A nanobody against the helical face of a Rhizobium toxin

A tryptophan set in a helix is the most distinctive residue of this site on a toxin from Rhizobium. Around it lie other aromatic, aliphatic and polar side chains, mostly on helices. All structures and effects on binding described here were computed, not measured.

Target sequence: MSVKSRSCKLLPKARQDLEAIWRYTFETWSLQQANTYYSELIGCFPELAAGTARGRKVSGIKPDYLALACGSHFIIYKGDAQTLTIIRILHRRMNIAAHL

Starting nanobody: EVQLVESGGGLVQAGGSLRLSCAASGSISSISAMGWYRQAPGKQRVVVASIIHSGITDYSNSVKGRFTISRDNAKNTVYLQMNSLKPEDTAVYYCWLLTLFGKEYWGQGTQVTVSS

Residues are numbered sequentially along each chain, not by an antibody scheme. Each round made one mutation in the running best, initially the starting nanobody.

The run began with H53->F in CDR2, where the histidine had rested against target R15. Predicted binding improved over the running best. The phenylalanine kept R15 and reached target L18 and Y38, probably because a larger, less polar ring suited that patch. Nearby, binder I56 picked up target E19, while binder S54 stopped packing against it. The mutation was carried forward.

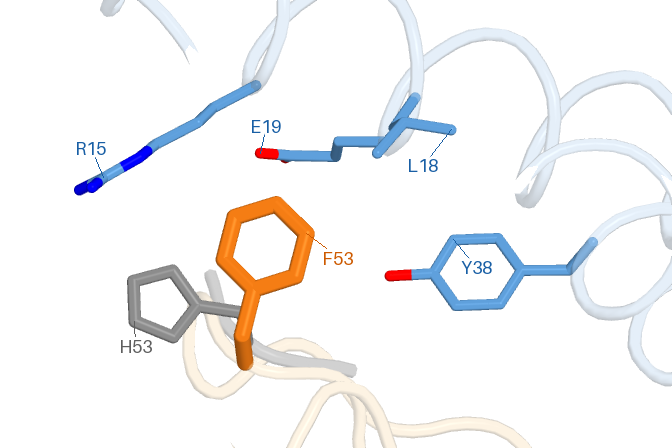
H53->F beside target R15, L18, E19 and Y38, with the old side chain gray, the new one orange and target residues blue. Here and below, any dashes link polar atoms that lie close in one sampled model; only those that persist from model to model count as bonds in the text.

F101->I replaced a CDR3 ring that lay against target C8 and P46. It left the nanobody an equally good binder in the prediction. The isoleucine only grazed target I42 and P46, suggesting that the ring's contacts contributed little. F101 stayed.

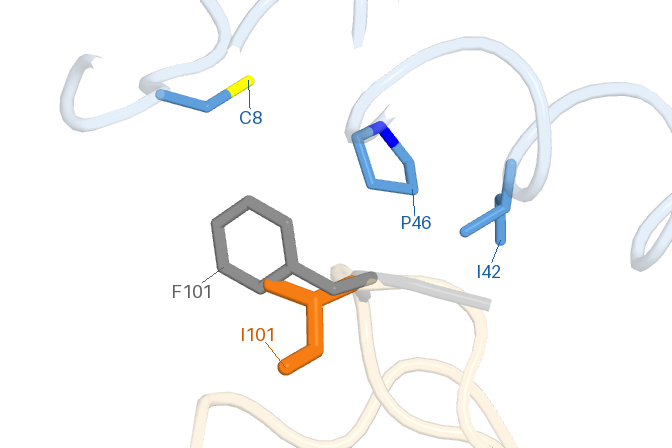
F101->I with target C8, I42 and P46.

Y59->F removed the hydroxyl from a CDR2 tyrosine that just brushed target L31. Under this mutation, the computed affinity did not move. The phenylalanine brushed L31 in the same way, as might be expected at the margin of an interface, and Y59 was retained.

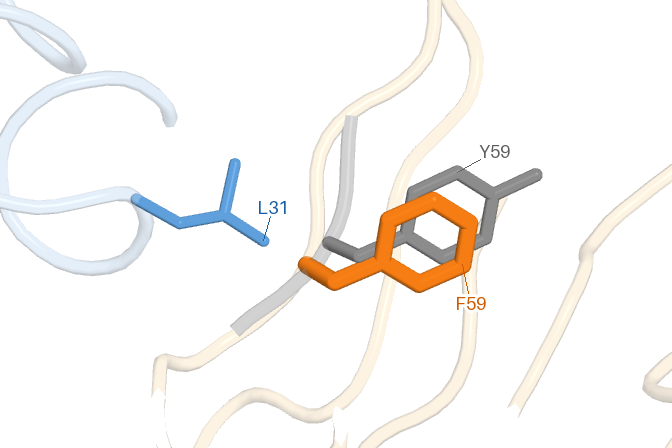
Y59->F with target L31.

L98->I altered a CDR3 leucine packed against target Y38 and S39. The variant, modelled with the target, was seemingly a weaker binder. Isoleucine kept S39 but lost Y38. It branches closer to the backbone than leucine does, which may have kept it from the ring.

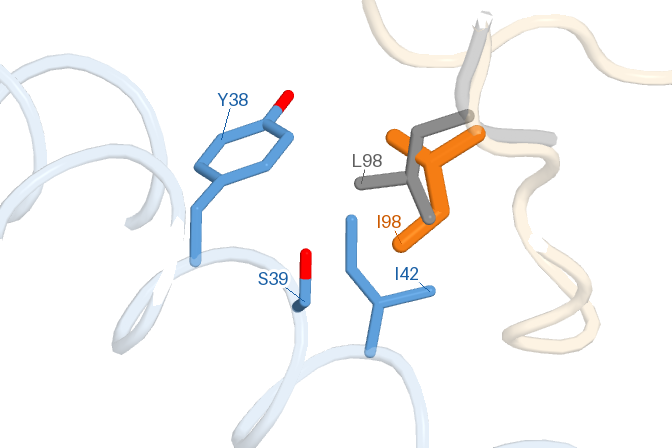
L98->I with target Y38, S39 and I42.

F53->L exchanged the ring touching target R15, L18 and Y38 for an aliphatic side chain. This appeared detrimental to predicted binding. Leucine touched only R15, as histidine had, so hydrophobicity alone seemed insufficient without the reach of the phenyl ring.

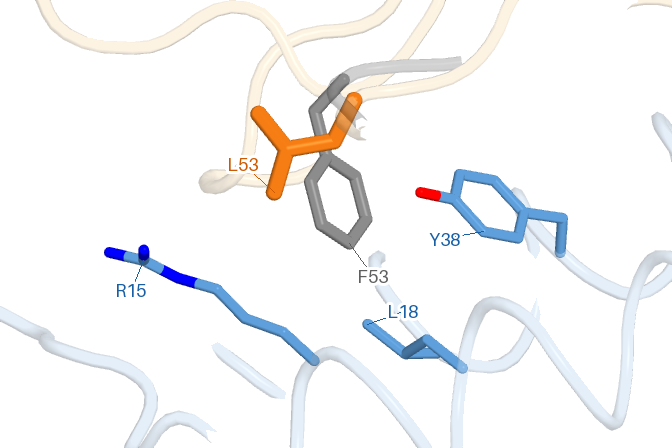
F53->L with target R15, L18 and Y38.

I52->W enlarged a CDR2 residue nestled against target E19 and W22. Predicted binding was sharply down. No reliable placement of the nanobody emerged, so there were no new contacts to read. The indole was plausibly too bulky for the space isoleucine occupied.

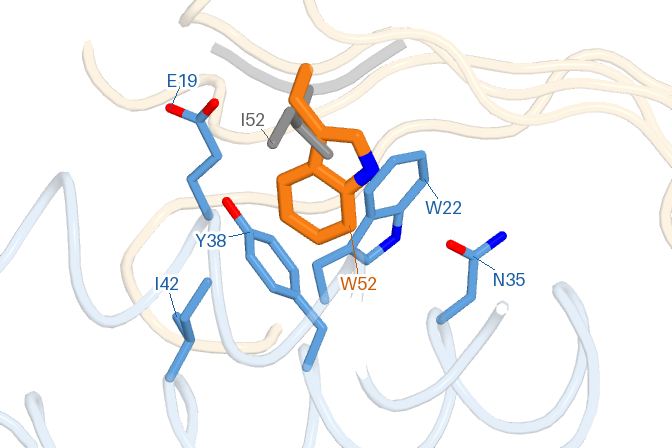
I52->W laid onto the earlier design's pose, with target E19, W22, N35, Y38 and I42.

L98->G deleted the side chain that met target Y38 and S39. Computed binding deteriorated greatly against the running best, and the complex could not be modelled with confidence. Glycine would remove that packing and could also loosen the loop.

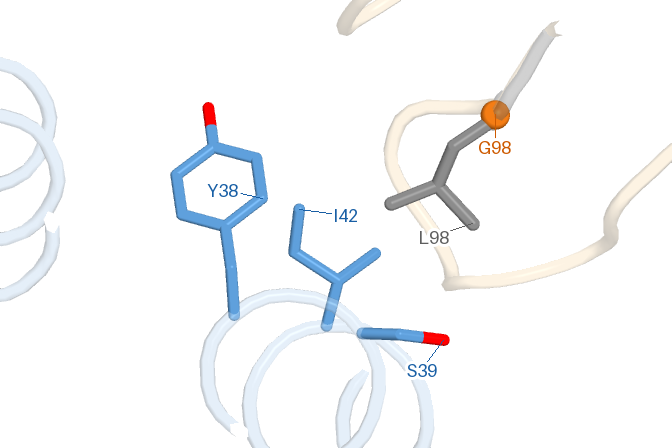
L98->G laid onto the earlier design's pose, with target Y38, S39 and I42.

G102->S added a small polar side chain in CDR3, where the glycine had skimmed target I42 and G43. The nanobody remained about as good a binder in the model. Serine formed a hydrogen bond to the backbone of target S39 and packed against I42. These added contacts brought no evident gain, perhaps because the bond merely replaced one to water. G102 stayed.

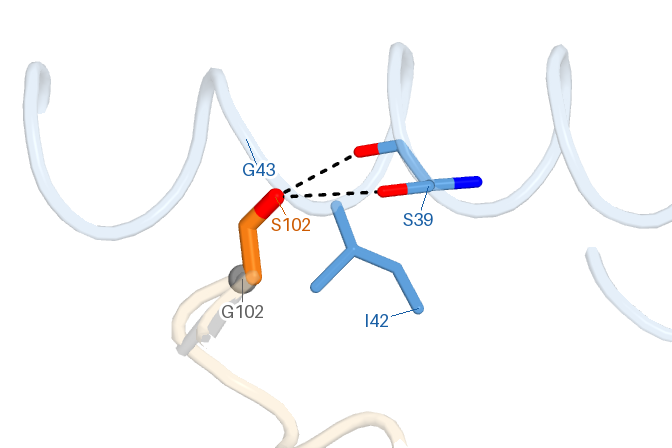
G102->S with target S39, I42 and G43.

L98->S put a short hydroxyl side chain in place of the leucine lying on target Y38 and S39. Predicted affinity fell steeply, and no trustworthy binding arrangement was found. Serine presumably offered too little nonpolar surface to cover the tyrosine.

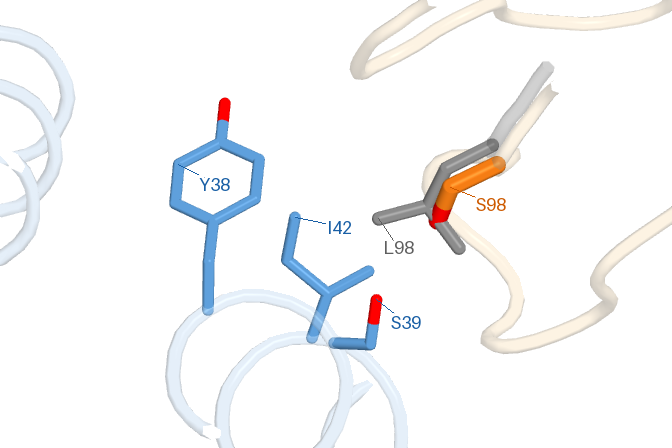
L98->S with target Y38, S39 and I42.

L98->E introduced a negative charge at that same contact with target Y38 and S39. The modelled variant was seemingly a far weaker binder. It docked differently, with the glutamate forming salt bridges to target R92 and R93. The original site probably could not accommodate a buried carboxylate, and the new pairing did not compensate. L98 remained in place.

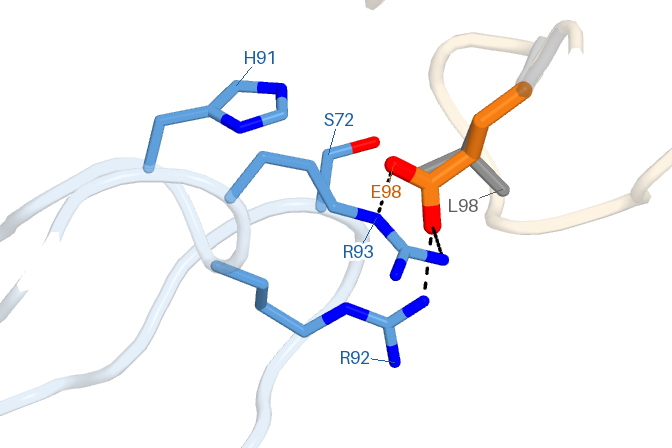
L98->E with the old binder laid onto the new pose, beside target S72, H91, R92 and R93.

S50->G removed a CDR2 side chain that packed against target L31 and hydrogen-bonded to target N35. It appeared highly detrimental to predicted binding. Glycine made only glancing contact with target W22 and L31, and a new hydrogen bond from binder E104 to target S39 did not make up the loss. The serine likely mattered both as a partner for N35 and as a snug filler, though this round could not separate those roles.

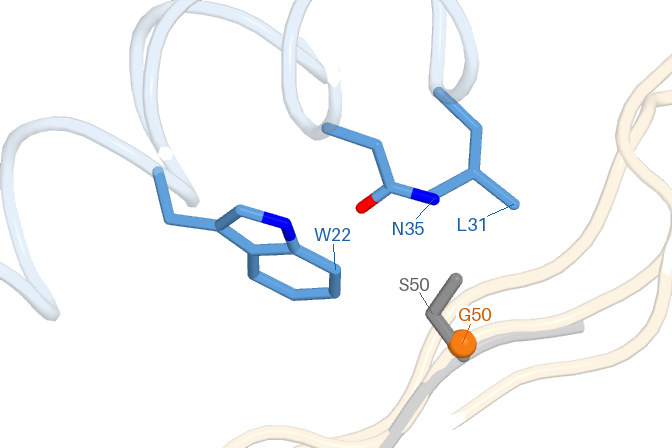
S50->G with target W22, L31 and N35.

I56->L reshaped a CDR2 side chain that, in the running best, leaned on target E19 and R23. In the prediction, binding was up. Leucine packed against target W22 and R23, suggesting that moving the branch outward gave a better fit to the indole. The mutation joined F53 in the running best.

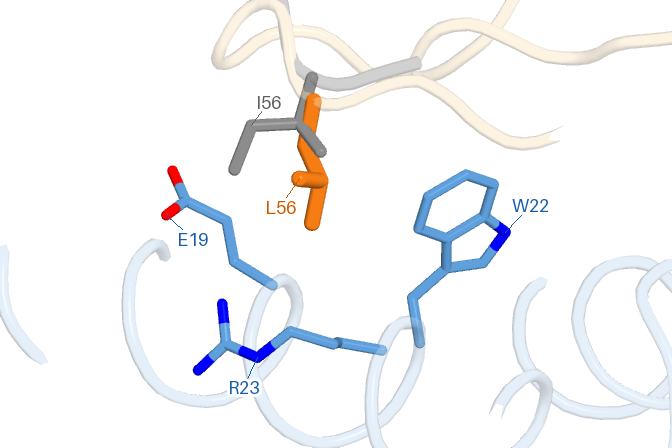
I56->L with target E19, W22 and R23.

S54->G took away a CDR2 hydroxyl that was by then hydrogen-bonded to target E19. Modelled binding deteriorated relative to the running best. Glycine hardly reached E19, so the lost bond to the carboxylate was the likely cost, possibly along with added loop flexibility. S54 was kept.

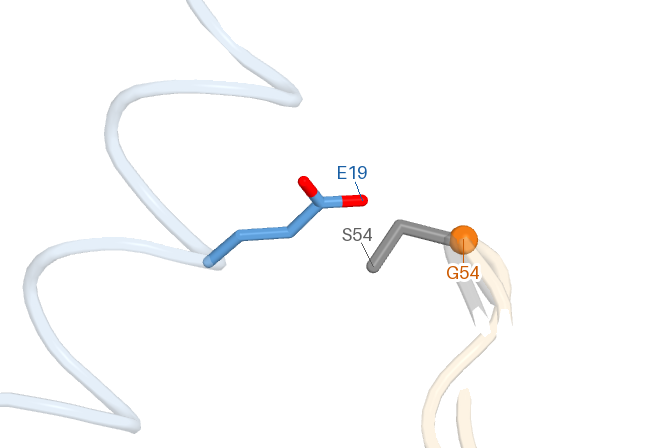
S54->G with target E19.

D58->L replaced a CDR2 aspartate that sat against target W22 and F26. It left the nanobody a stronger predicted binder. Leucine held both contacts and added target L31. A nonpolar side chain of similar shape probably covered this greasy cluster without the cost of stripping water from a charge. The mutation was carried forward.

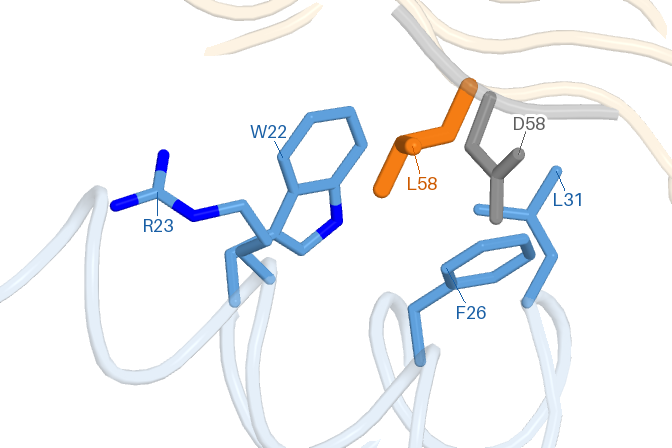
D58->L with target W22, R23, F26 and L31.

L58->V shortened the leucine seated among target W22, F26 and L31. Under this mutation, the computed affinity dropped a long way. Valine touched the same residues, so the list of contacts did not explain the fall. The shorter side chain may have filled the space less tightly.

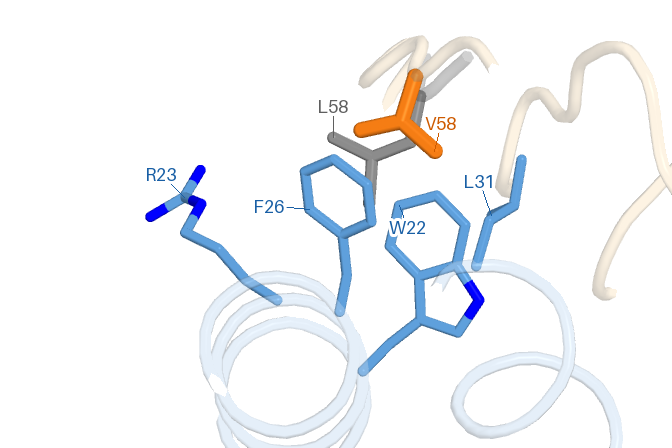
L58->V with target W22, R23, F26 and L31.

L58->W placed a large aromatic where the leucine met target W22, F26 and L31. Modelled in the complex, this variant was seemingly a much weaker binder. Tryptophan kept W22 and F26 but traded L31 for target R23, and binder L56 lost its contact with W22. The indole apparently fitted poorly and disturbed its neighbour. L58 stayed.

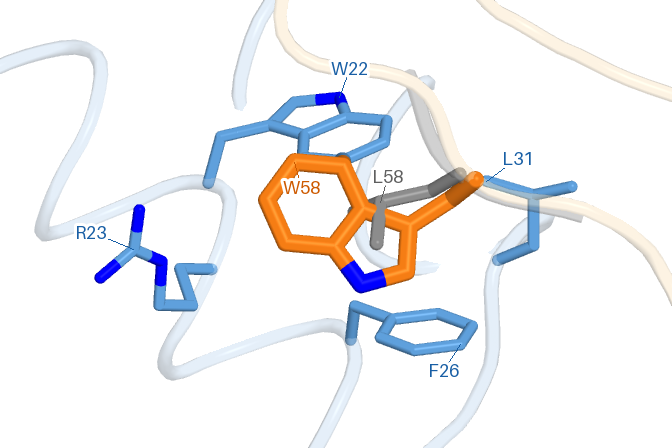
L58->W with target W22, R23, F26 and L31.

T99->S trimmed a methyl group from a CDR3 threonine that lay just within reach of target I42. It appeared inconsequential for predicted binding. Serine was similarly remote from I42, suggesting that the methyl did little at the interface, and T99 was retained.

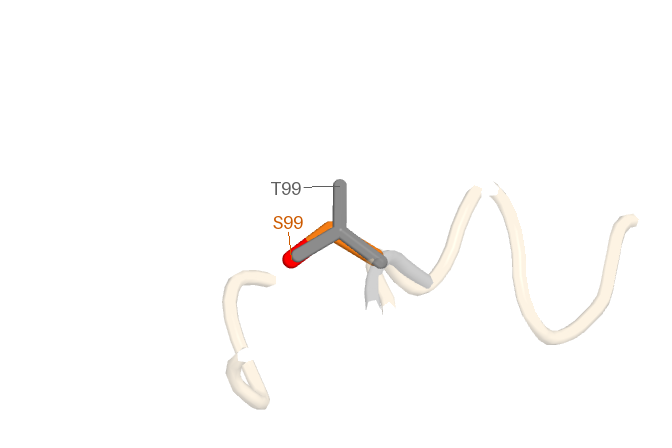
T99->S, with no target residue close enough to be drawn.

The best design overall was H53->F + I56->L + D58->L, with all its mutations in CDR2. It was predicted to bind far better than the starting nanobody, and its interface was modelled with confidence.

Final nanobody: EVQLVESGGGLVQAGGSLRLSCAASGSISSISAMGWYRQAPGKQRVVVASIIFSGLTLYSNSVKGRFTISRDNAKNTVYLQMNSLKPEDTAVYYCWLLTLFGKEYWGQGTQVTVSS

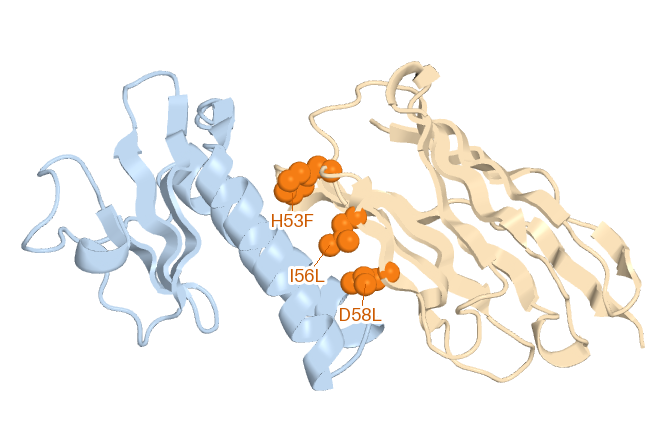
The whole final complex, with the target pale blue, the binder pale orange and the side chains that differ from the start as orange spheres.

Taken together, the predictions favored close-fitting nonpolar side chains around target W22. That meant leucine at binder 58 against target W22, F26 and L31, leucine at binder 56 along target E19, W22 and R23, and the existing isoleucine at binder 52. They also favored phenylalanine at binder 53 over target R15 and L18, and leucine at binder 98 against target Y38 and S39. Small hydroxyl side chains were worth keeping at binder 50 and 54, paired with target N35 and E19. Binder S32, Y37, V47, W96 and L100 also contacted the target but went untested, while positions 59, 99, 101 and 102 tolerated the mutations tried.

The predictions argued against tryptophan at binder 52 or 58, glycine at 50 or 54, and leucine or histidine in place of F53. Position 58 fared worse with valine or aspartate, and position 98 with glycine, serine, glutamate or even isoleucine. In these models, the target rewarded hydrophobic side chains only when their length and branching suited the space.